# Antibody Fv against a phosphopantetheine-binding protein: a worked series

The target is a phosphopantetheine-binding protein from Eubacteriales, possibly one domain of a longer chain. Proteins of this family typically carry a phosphopantetheine arm that holds intermediates during biosynthesis.

Target sequence: MERSEILSVLNAKIKEIKDNGKILSEDDYLDFKGAGLNSLELMTIIVYLEDYYEIEFEDEDLLISEYVYIKDLMDIVCKRMQLESL

The site combines helix surfaces with the loop from Glu54 to Phe57. Val9, Ala12, Leu40, Met43 and Val47 offer greasy surface, while Glu5, Glu16, Glu50, Asp51, Glu54 and Glu56 make much of the rest acidic.

The binder is an antibody Fv with two chains, VH and VL, each numbered sequentially from its first residue. Every structure and every outcome here is computed; none has been measured.

Starting design: VH: QVQLVQSGAEVKKPGSSVKVSCKASGGSFTLYKLSWVRQAPGQGLEWMGGIAVLFGKPNYAQKFQGRVTITADESTSTAYMELSSLRSEDTAVYYCARLDREVDISGPGRYYYKDIWGQGTTVTVSS VL: QSALTQPASVSASPGQSITISCTGTSSDDRRRKRLSWYQQHPGKAPKLLIFDAKFRASGVSHRFSGSKSGNTASLTISGLQAEDEADYYCSSSPGRHNLVFGTGTKVTVL

Predicted complex (target, then binder):
């Protein structure tokens, strides 16, 4: 449930930035091979997720050159939501 | 440009309910998180609650829990706040607001916050 | 809701600097990164001045600055001008899905 919610939010936000008519899955690439995001657009999404879920990405999460798939971003959101609930 | 336009002023009797609308234009309404804030005459700002539109999940300030209902209708891009069992103390201006940061793409990777507020809706509860 | 305490009023002459404090009552400092300051002129909606304790919102004069130390945030207005006469509010989120406004400060330009 929580992961499917994050995927829905990401699909809606990515569609706002890059409407290509696709519904993306966890296994889609973030870059031109999938979602079509460049680094600036990915930062825009990260800031949106921080505000939406009321979380903070830390420096370790911002190694965005290591992001390959949409699920990589979803995993960080889940991690930060769990840590911030403590 | 994102804009929030609220319904007009209301005069209500004690014990009744009021439902204020907040129609969004611009942006993607599904992505909104909206807050409702009120201000009694001569008083400060008071947060009442908010809603994440995508899932229709409201949250409420403890003071208003049980009297306030916040909803959103994606088909009309409109959020609603309903306050029941009105009392004279509920006389106030009611605002809807969207509070999001924006990425500054013209500068050196800075982020800045650009709030959007509705024009306010005056609700008068005559005792 | 947690309280954020501000002075009720502050006054100064044009060209002077003033500082408005915003003090929390508990150990929610870990989340105070999202502390904001708002300006409100009579009859108008609030307007964001400062977010994340120290960053100016888009279009806000450099005369406005924010800082935070411990449980207290501060808004400083330098070079005070007549149009700065307004009410000022801090706000923060002491917990998830919870927002609190400060008690408000009326600034009077003498």
């Amino acid at each position: 449930m929580e992961r499917s919610e994050i995927l829905s939010v990401l699909n809606a936000k990515i569609k706002e930035i890059k409407d290509n008519g696709k519904i993306l899955s966890e296994d889609d690439y973030l870059d031109f091979k999938g979602a079509g995001l460049n680094s600036l657009e990915l930062m825009t999404i990260i800031v949106y997720l921080e505000d939406y879920y009321e979380i903070e990405f830390e420096d370790e999460d911002l190694l965005i050159s290591e992001y390959v798939y949409i699920k990589d971003l979803m995993d960080i959101v889940c991690k930060r939501m769990q840590l911030e609930s403590l | 440009q994102v804009q929030l336009v609220q319904s007009g002023a209301e005069v209500k009797k004690p014990g009744s309910s009021v439902k204020v609308s907040c129609k969004a234009s611009g942006g993607s309404f599904t992505l909104y998180k909206l807050s409702w804030v009120r201000q009694a005459p001569g008083q400060g700002l008071e947060w009442m609650g908010g809603i994440a539109v995508l899932f229709g999940k409201p949250n409420y300030a403890q003071k208003f829990q049980g009297r306030v209902t916040i909803t959103a209708d994606e088909s009309t891009s409109t959020a609603y706040m309903e306050l029941s069992s009105l009392r004279s103390e509920d006389t106030a201006v009611y605002y809807c607001a969207r509070l999001d940061r924006e990425v500054d793409i013209s500068g050196p990777g800075r982020y800045y916050y650009k709030d959007i507020w509705g024009q306010g809706t005056t609700v008068t509860v005559s005792s | 809701q947690s309280a954020l305490t501000q002075p009720a009023s502050v006054s100064a002459s044009p060209g002077q600097s003033i500082t408005i404090s915003c003090t929390g009552t508990s150990s929610d400092d870990r989340r105070r990164k999202r502390l904001s300051w708002y300006q409100q002129h009579p009859g108008k909606a609030p307007k964001l001045l400062i977010f994340d304790a120290k960053f100016r919102a888009s279009g806000v004069s450099h005369r406005f600055s924010g800082s935070k130390s411990g449980n207290t945030a501060s808004l400083t207005i330098s070079g005070l001008q007549a149009e700065d006469e307004a009410d000022y509010y801090c706000s923060s989120s002491p917990g998830r899905h919870n927002l609190v406004f400060g008690t408000g400060t009326k600034v009077t330009v003498l």

Each candidate is built on the current lead, which at first is the starting design.

## 1. VH Arg101 and VL Arg96

Problem: VH R101N (CDR-H3) and VL R96Y (CDR-L3) are made together. Can the interface spare both arginines?

Solution: This candidate ranks far lower, so the lead is kept. In the lead, VH Arg101 forms salt bridges with target Glu50 and Asp51, packs against Val47 and Asp51, and makes a backbone hydrogen bond to Asp51. The side chain of VL Arg96 hydrogen-bonds to the backbone of target Tyr53. The new residues cannot be placed reliably. A likely reason is that Asn101 has no charge to pair with the two acids, though the pair of replacements is not separated.

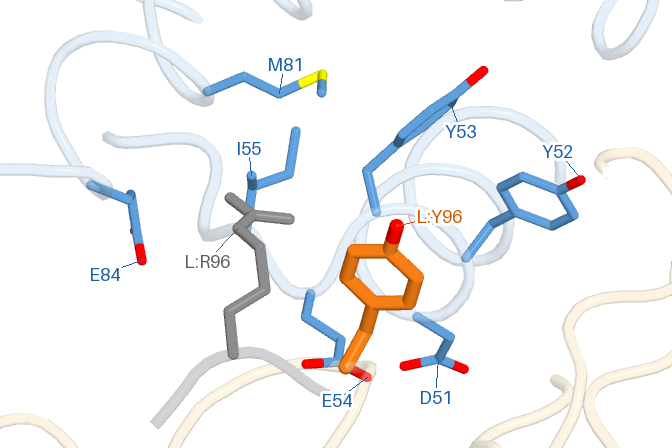
Close-up of VL R96Y laid onto the earlier design's pose, with the old side chain gray, the new one orange, and target residues including Asp51, Tyr53, Glu54 and Glu84 blue. Only one of the repeated predictions is pictured each time, with dashes for its possible hydrogen bonds; the text goes by what most predictions agree on, which may be fewer bonds.

## 2. Four positions across three loops

Problem: VH L31I (CDR-H1), VH I105Y and Y111R (both CDR-H3) and VL K33M (CDR-L1) go in at once. Does the surface tolerate them?

Solution: The candidate underperforms the current lead in silico and is dropped. Leu31 packs on target Ala12, Lys13, Glu16 and Tyr48 and makes a backbone hydrogen bond to Tyr48. Ile105 rests on Leu40, Tyr111 on Met43 and Val47, and VL Lys33 on Glu56. The model offers no trustworthy position for the replacements. Putting a charged Arg111 where Tyr111 met greasy Met43 and Val47 may be one cost, but four changes share the result.

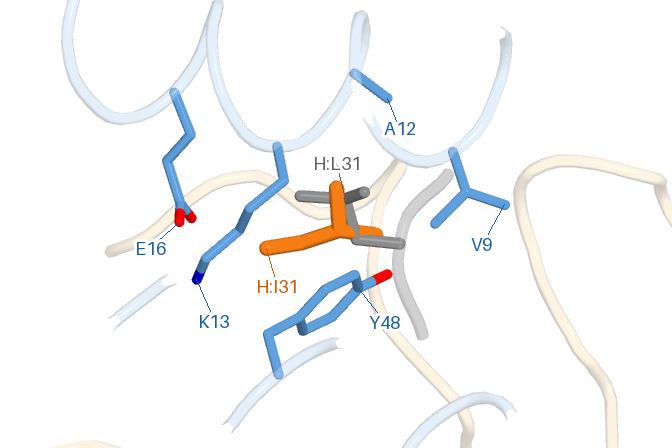
Close-up of VH L31I near target residues Val9, Ala12, Lys13, Glu16 and Tyr48.

## 3. Two neighbors in CDR-H2

Problem: VH A52G removes a small side chain and VH L54Y installs a large aromatic one. What is the net effect?

Solution: This is a poorer predicted binder, and the lead is unchanged. Ala52 packs against target Tyr52, and Leu54 against Val9. How the new pair sits is unclear in the model. Gly52 has no side chain with which to cover Tyr52, which may contribute; the share due to Tyr54 is unknown.

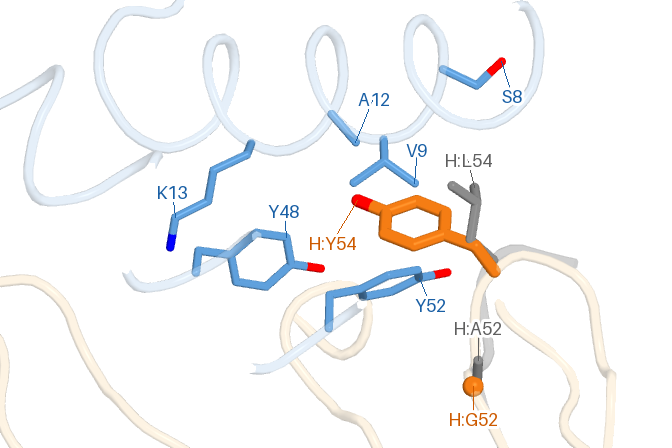
Close-up of VH L54Y and A52G laid onto the earlier design's pose, with target residues including Val9, Ala12 and Tyr52.

## 4. One CDR-H2 and three CDR-H3 positions

Problem: VH F55L, L99R, D100L and V103L are combined. One shrinks an aromatic, one adds a charge, one removes a charge and one lengthens a greasy side chain. Do they help together?

Solution: They are predicted to destabilize the complex strongly, and the lead stays. Phe55 covers target Glu5, Ser8 and Val9; Val103 packs on Thr44 and Val47. Asp100 lies near Asp51, a like charge, while Leu99 has no lasting contact. No replacement has a dependable modelled position. Loss of the broad aromatic face at 55 is a plausible contributor, but nothing here isolates it.

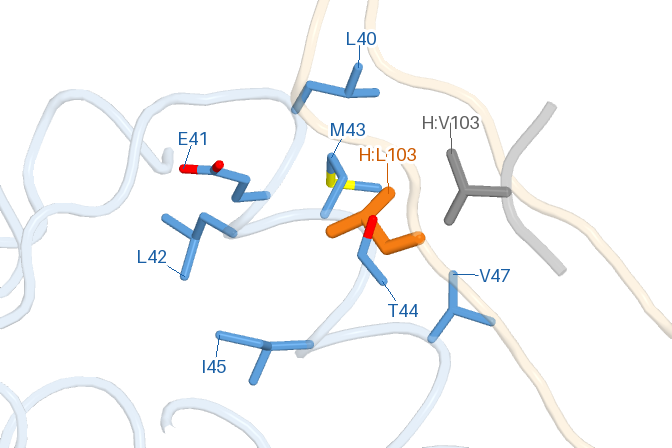
Close-up of VH V103L laid onto the earlier design's pose, with target residues including Leu40, Met43, Thr44 and Val47.

## 5. VH Lys33 and VH Tyr111

Problem: VH K33R (CDR-H1) keeps a positive charge, while VH Y111E (CDR-H3) trades an aromatic for an acid. Is this pair acceptable?

Solution: The candidate ranks lower than the current lead, which is retained. Lys33 forms a salt bridge with target Glu54, packs on Tyr52, and its side chain hydrogen-bonds to the backbone of Asp51 and Tyr52. Tyr111 packs on Met43 and Val47. The new contacts are not resolved. Glu111 brings negative charge to an already acidic surface, which is the more obvious suspect, since Arg33 preserves the charge of Lys33.

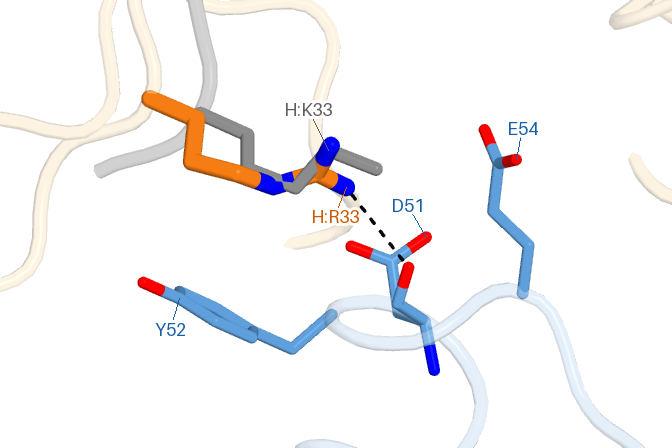
Close-up of VH K33R with target residues Asp51, Tyr52 and Glu54.

## 6. Two greasy swaps

Problem: VH L31V (CDR-H1) trims a side chain, and VH I105L (CDR-H3) changes only its shape. Does either subtlety matter?

Solution: No real change is predicted: the candidate ranks level with the lead, which is not replaced. Val31 keeps its packing on target Ala12, Lys13 and Tyr48 and its backbone hydrogen bond to Tyr48, but gives up Glu16. Leu105 still packs on Leu40. Nearby, VH Ser28 gains a hydrogen bond to Glu16, while VH Ala52 loses its packing on Tyr52. Both replacements remain greasy, which probably explains the small effect.

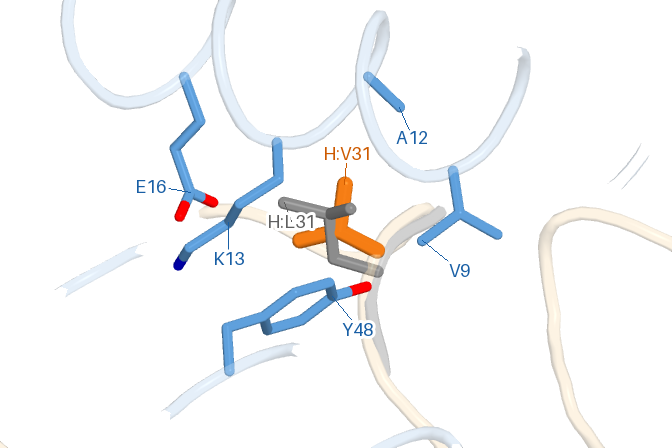
Close-up of VH L31V with target residues Val9, Ala12, Lys13, Glu16 and Tyr48.

## 7. An acid in CDR-H1, an aromatic in CDR-H3

Problem: VH L31E and VH R101Y are paired. Can position 31 carry a charge while position 101 gives one up?

Solution: Affinity is expected to fall sharply, and the lead holds. Leu31 had covered target Ala12, Lys13, Glu16 and Tyr48; Arg101 had paired with Glu50 and Asp51. Neither new side chain is placed with confidence. Tyr101 lacks the positive charge that paired with those acids, a likely loss, though Glu31 may also hurt.

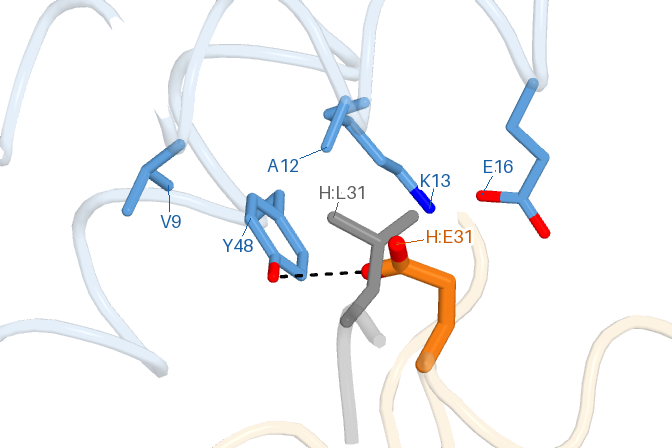
Close-up of VH L31E with target residues Val9, Ala12, Lys13, Glu16 and Tyr48.

## 8. A polar residue in CDR-H1, a reversed charge in CDR-H3

Problem: VH L31Q is joined by VH D100R, which turns an acid near target Asp51 into a base. Does relieving that like-charge pair pay?

Solution: Not in this combination, which ranks far lower and leaves the lead in place. Asp100 does sit close to Asp51, but Leu31 is the residue with the extensive contacts, to Ala12, Lys13, Glu16 and Tyr48. The modelled placement of both newcomers is uncertain. Polar Gln31 probably suits the greasy part of that patch less well than Leu31, but the two effects cannot be divided.

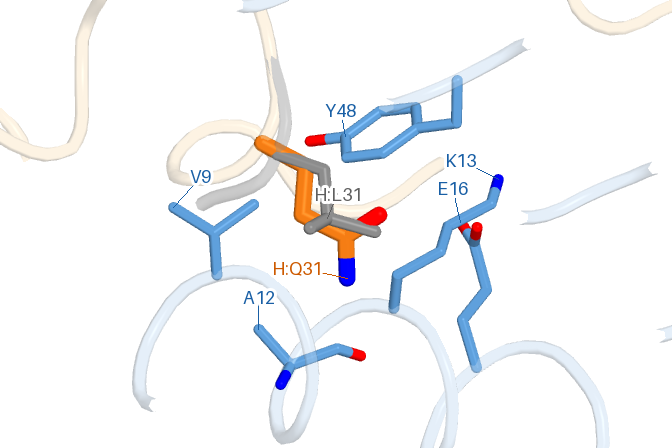
Close-up of VH L31Q with target residues Val9, Ala12, Lys13, Glu16 and Tyr48.

## 9. A longer side chain in CDR-H3

Problem: VH V103L comes with VL G95H (CDR-L3). Does extra bulk at either place add anything?

Solution: The candidate performs on a par with the lead in silico, so the lead stands. Leu103 keeps target Thr44 and Val47 and adds Met43, as its larger greasy side chain might suggest. VL His95, like Gly95, makes only marginal contact with Glu54. Elsewhere, VH Tyr111 gains a hydrogen bond to Glu50, but VH Arg101 loses its salt bridge to that same residue. These gains and losses may offset each other.

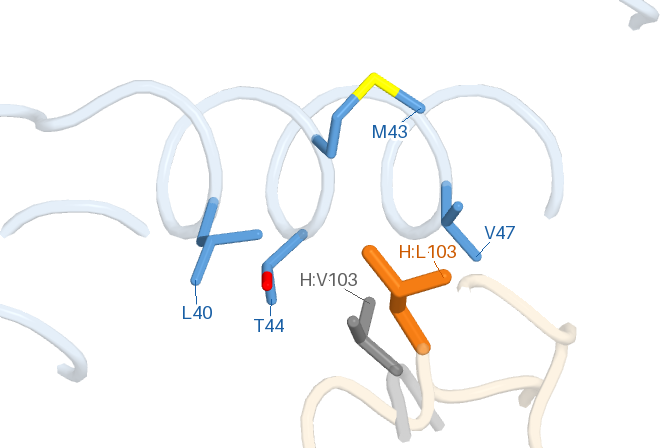
Close-up of VH V103L with target residues Leu40, Met43, Thr44 and Val47.

## 10. Charge reversal at VH 101

Problem: VH R101D and VH Y111W, both in CDR-H3, are tried together. Can a bigger aromatic make up for a reversed charge?

Solution: It does not appear so: the complex is predicted to be greatly destabilized, and the lead remains. Arg101 pairs with target Glu50 and Asp51, and Tyr111 packs on Met43 and Val47. No firm pose emerges for the replacements. Asp101 would set like charge against those two acids, a probable cause, although Trp111 is not tested separately.

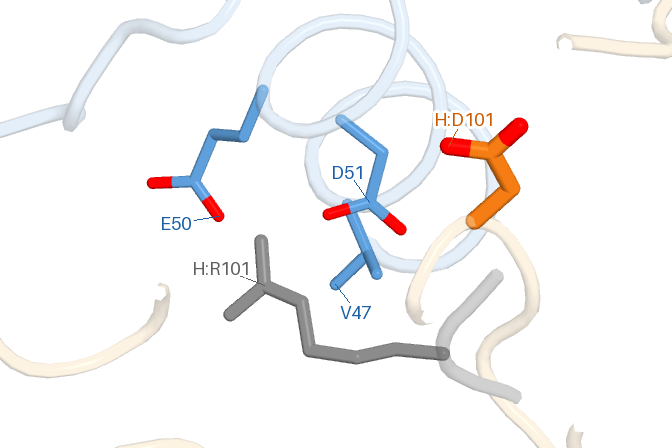
Close-up of VH R101D laid onto the earlier design's pose, with target residues Val47, Glu50 and Asp51.

## 11. Smaller and more polar

Problem: VH F55P (CDR-H2) and VH V103T (CDR-H3) alter two packing positions. Is the lost grease missed?

Solution: Affinity is expected to be reduced, and the lead does not change. Phe55 packs on target Glu5, Ser8 and Val9, and Val103 on Thr44 and Val47. What the new residues touch is left unsettled by the model. Pro55 is smaller and not aromatic, so weaker coverage there is a reasonable guess; Thr103 may share the blame.

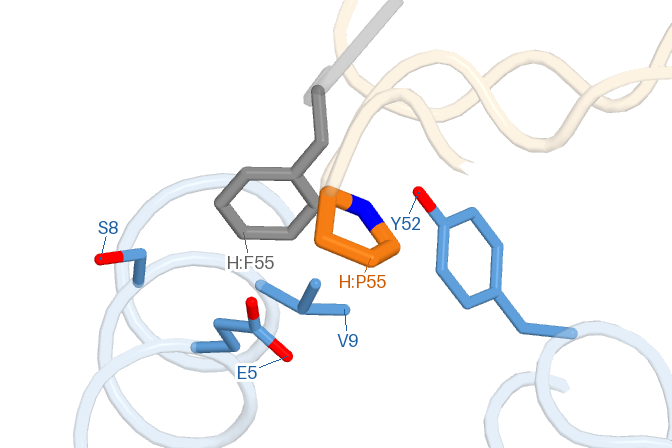
Close-up of VH F55P with target residues Glu5, Ser8, Val9 and Tyr52.

## 12. More bulk in CDR-H2 and CDR-L1

Problem: VH A52L enlarges a small residue facing target Tyr52, and VL K33W swaps a charge for a large aromatic. Is bulk useful here?

Solution: This candidate outperforms the lead in silico and becomes the current lead. Leu52 still packs on Tyr52, with more greasy surface to offer, which may help. VL Trp33 has no lasting contact, whereas Lys33 had touched Glu56. VH Ser28 gains a hydrogen bond to Glu16, and VH Tyr113 one to Asp51, while VL Arg34 loses its salt bridge with Asp51. The individual contributions are not separated.

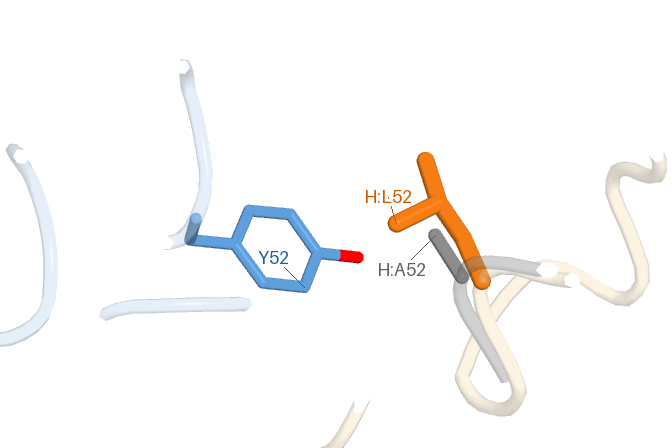
Close-up of VH A52L with target residue Tyr52.

## 13. Four replacements on the new lead

Problem: VH R101K and V103L (both CDR-H3) join VL W33K (CDR-L1) and VL H97G (CDR-L3). Can a shorter base, a longer greasy residue, a restored lysine and a bare glycine work together?

Solution: They make a better predicted binder, which takes over as the current lead. Lys101 pairs with target Glu50, where Arg101 had paired with Asp51, and regains a backbone hydrogen bond to Asp51. Leu103 extends its packing from Thr44 and Val47 to Leu40 and Met43. VL Lys33 only grazes Glu56. VL Gly97 keeps the backbone hydrogen bond to Glu54 but loses the side-chain contacts of His97. The wider greasy contact of Leu103 may help, but the credit is shared.

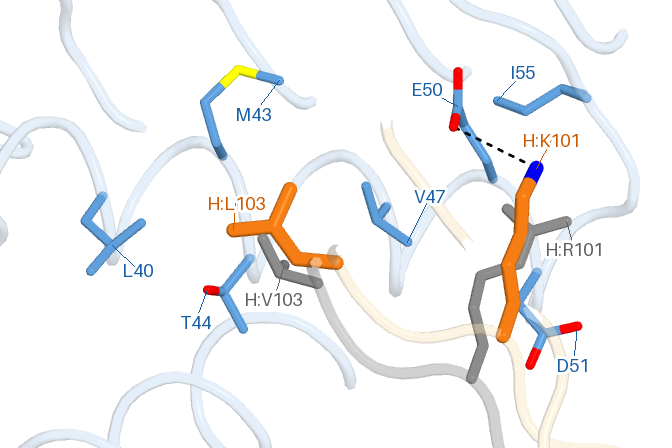
Close-up of VH R101K and V103L with target residues including Leu40, Met43, Val47, Glu50 and Asp51.

## 14. A longer acid and a new base

Problem: VH D100E (CDR-H3) keeps its charge, and VL G97R (CDR-L3) adds one near target Glu54. Does the extra arginine earn its place?

Solution: The ranking is essentially unchanged, so the lead is kept. Glu100, like Asp100, has only slight contact with Asp51. VL Arg97 retains the backbone hydrogen bond to Glu54 that Gly97 already made. VL Arg96 gains a side-chain hydrogen bond to the backbone of Tyr53, while VH Tyr32 loses one to Lys13. With the main contacts at both positions preserved, a small effect is unsurprising.

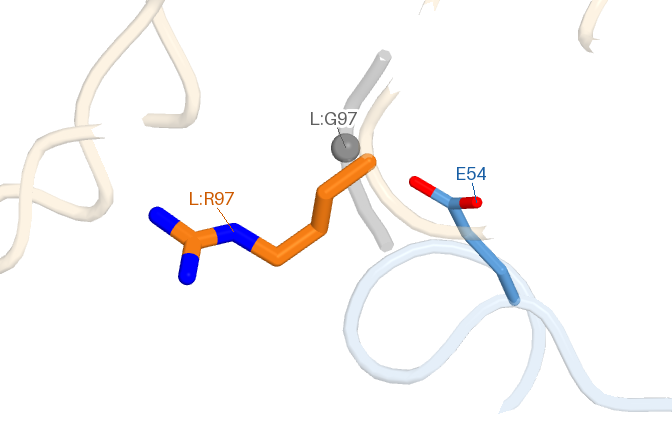
Close-up of VL G97R with target residue Glu54.

## 15. An added arginine and an added tryptophan

Problem: VH G109R (CDR-H3) puts a base where there was no side chain, and VL R34W (CDR-L1) gives up a base for an aromatic. Which way does the balance tip?

Solution: The pair is predicted to stabilize the complex and becomes the current lead. Gly109 had no lasting contact; Arg109 forms a salt bridge with target Glu56, a sensible match of opposite charges. VL Arg34 had a salt bridge with Glu84 and a side-chain hydrogen bond to the backbone of Glu54, whereas Trp34 packs on Glu54 and Ile55. VH Arg110 also gains a side-chain hydrogen bond to the backbone of Phe57. Neither replacement can claim the gain alone.

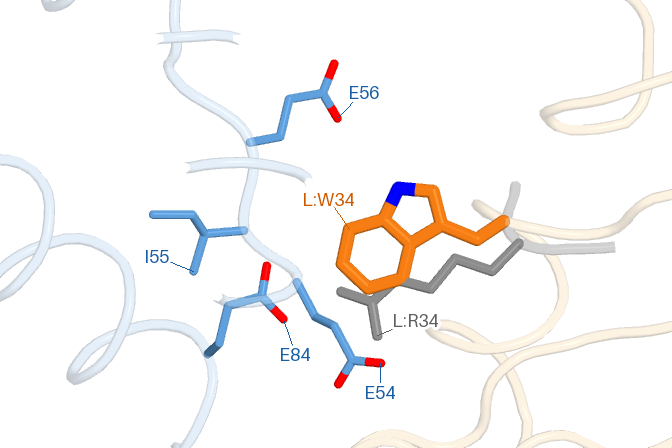
Close-up of VL R34W with target residues Glu54, Ile55, Glu56 and Glu84.

## 16. A larger aromatic and a polar side chain

Problem: VH Y113W (CDR-H3) enlarges a residue near target Asp51, and VL G97Q (CDR-L3) gives Gly97 a side chain. Do they add to the lead?

Solution: They do not; the candidate is a poorer predicted binder, and the lead is retained. Trp113 packs on Asp51, where Tyr113 had only slight contact. VL Gln97, however, loses the backbone hydrogen bond to Glu54, and VH Lys101 no longer packs on Glu50. The lost hydrogen bond may matter more than the added packing, though the two changes are not separated.

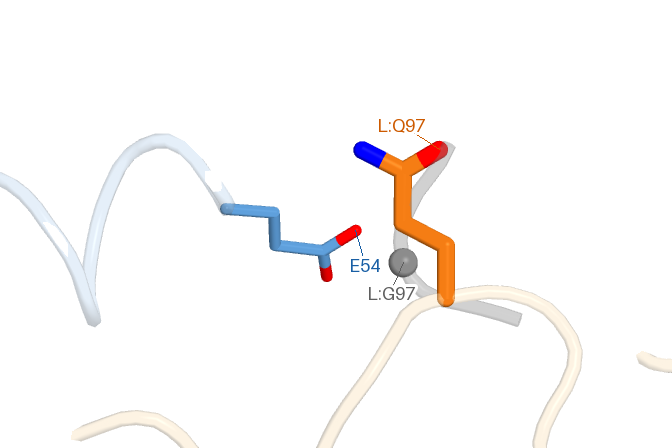
Close-up of VL G97Q with target residue Glu54.

## The final design

The best design overall is candidate 15, which ranks far higher than the starting design. Its modelled interface carries moderate confidence.

Final design: VH: QVQLVQSGAEVKKPGSSVKVSCKASGGSFTLYKLSWVRQAPGQGLEWMGGILVLFGKPNYAQKFQGRVTITADESTSTAYMELSSLRSEDTAVYYCARLDKELDISGPRRYYYKDIWGQGTTVTVSS VL: QSALTQPASVSASPGQSITISCTGTSSDDRRRKWLSWYQQHPGKAPKLLIFDAKFRASGVSHRFSGSKSGNTASLTISGLQAEDEADYYCSSSPGRGNLVFGTGTKVTVL

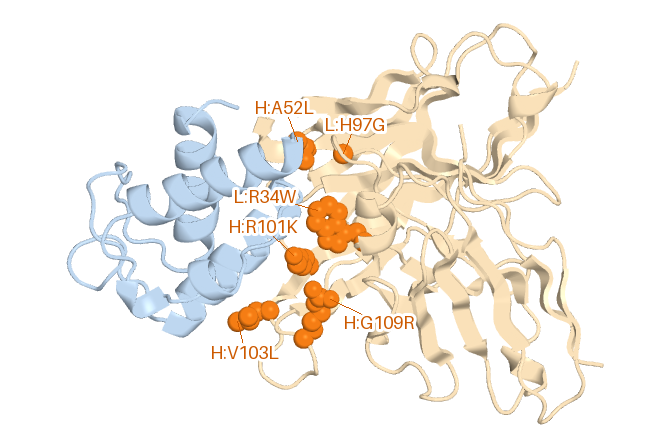
The whole final complex, with the target pale blue, the binder pale orange, and the side chains that differ from the start shown as orange spheres.

## What this target wants from a binder

The predictions favor a greasy core ringed by positive charge. In VH, Leu31 covers Ala12, Lys13, Glu16 and Tyr48; Val31 ranks level, while Glu31 and Gln31 appear only in candidates that fall far behind. Leu103 suits Leu40, Met43, Thr44 and Val47, and Val103 is workable. Leu52 on Tyr52, Leu54 on Val9 and Ala12, and Phe55 on Glu5, Ser8, Val9 and Tyr52 complete the greasy contacts. Tyr111 is best left alone, since Arg, Glu and Trp there all come in lower-ranked combinations.

Position 101 needs a base: Arg and Lys both appear in leads, while Asn, Tyr and Asp occur only in far weaker candidates. Lys33, Lys57, Arg109 and Arg110 of VH also answer acids, pairing with Glu54, Glu5, Glu56 and Glu50 respectively.

In VL, Trp34 packs on Glu54 and Ile55, and position 97 seems to serve mainly through its backbone hydrogen bond to Glu54, which Gly and Arg keep and Gln loses. Lys33 pairs with Glu56 in the final model, but its value is unsettled, because Trp33 also appeared in a lead.

The predictions advise against acids facing Glu50 and Asp51, and against polar or shrunken side chains at the greasy positions. Most of these lessons come from combined replacements, so they are best treated as leanings to test one at a time.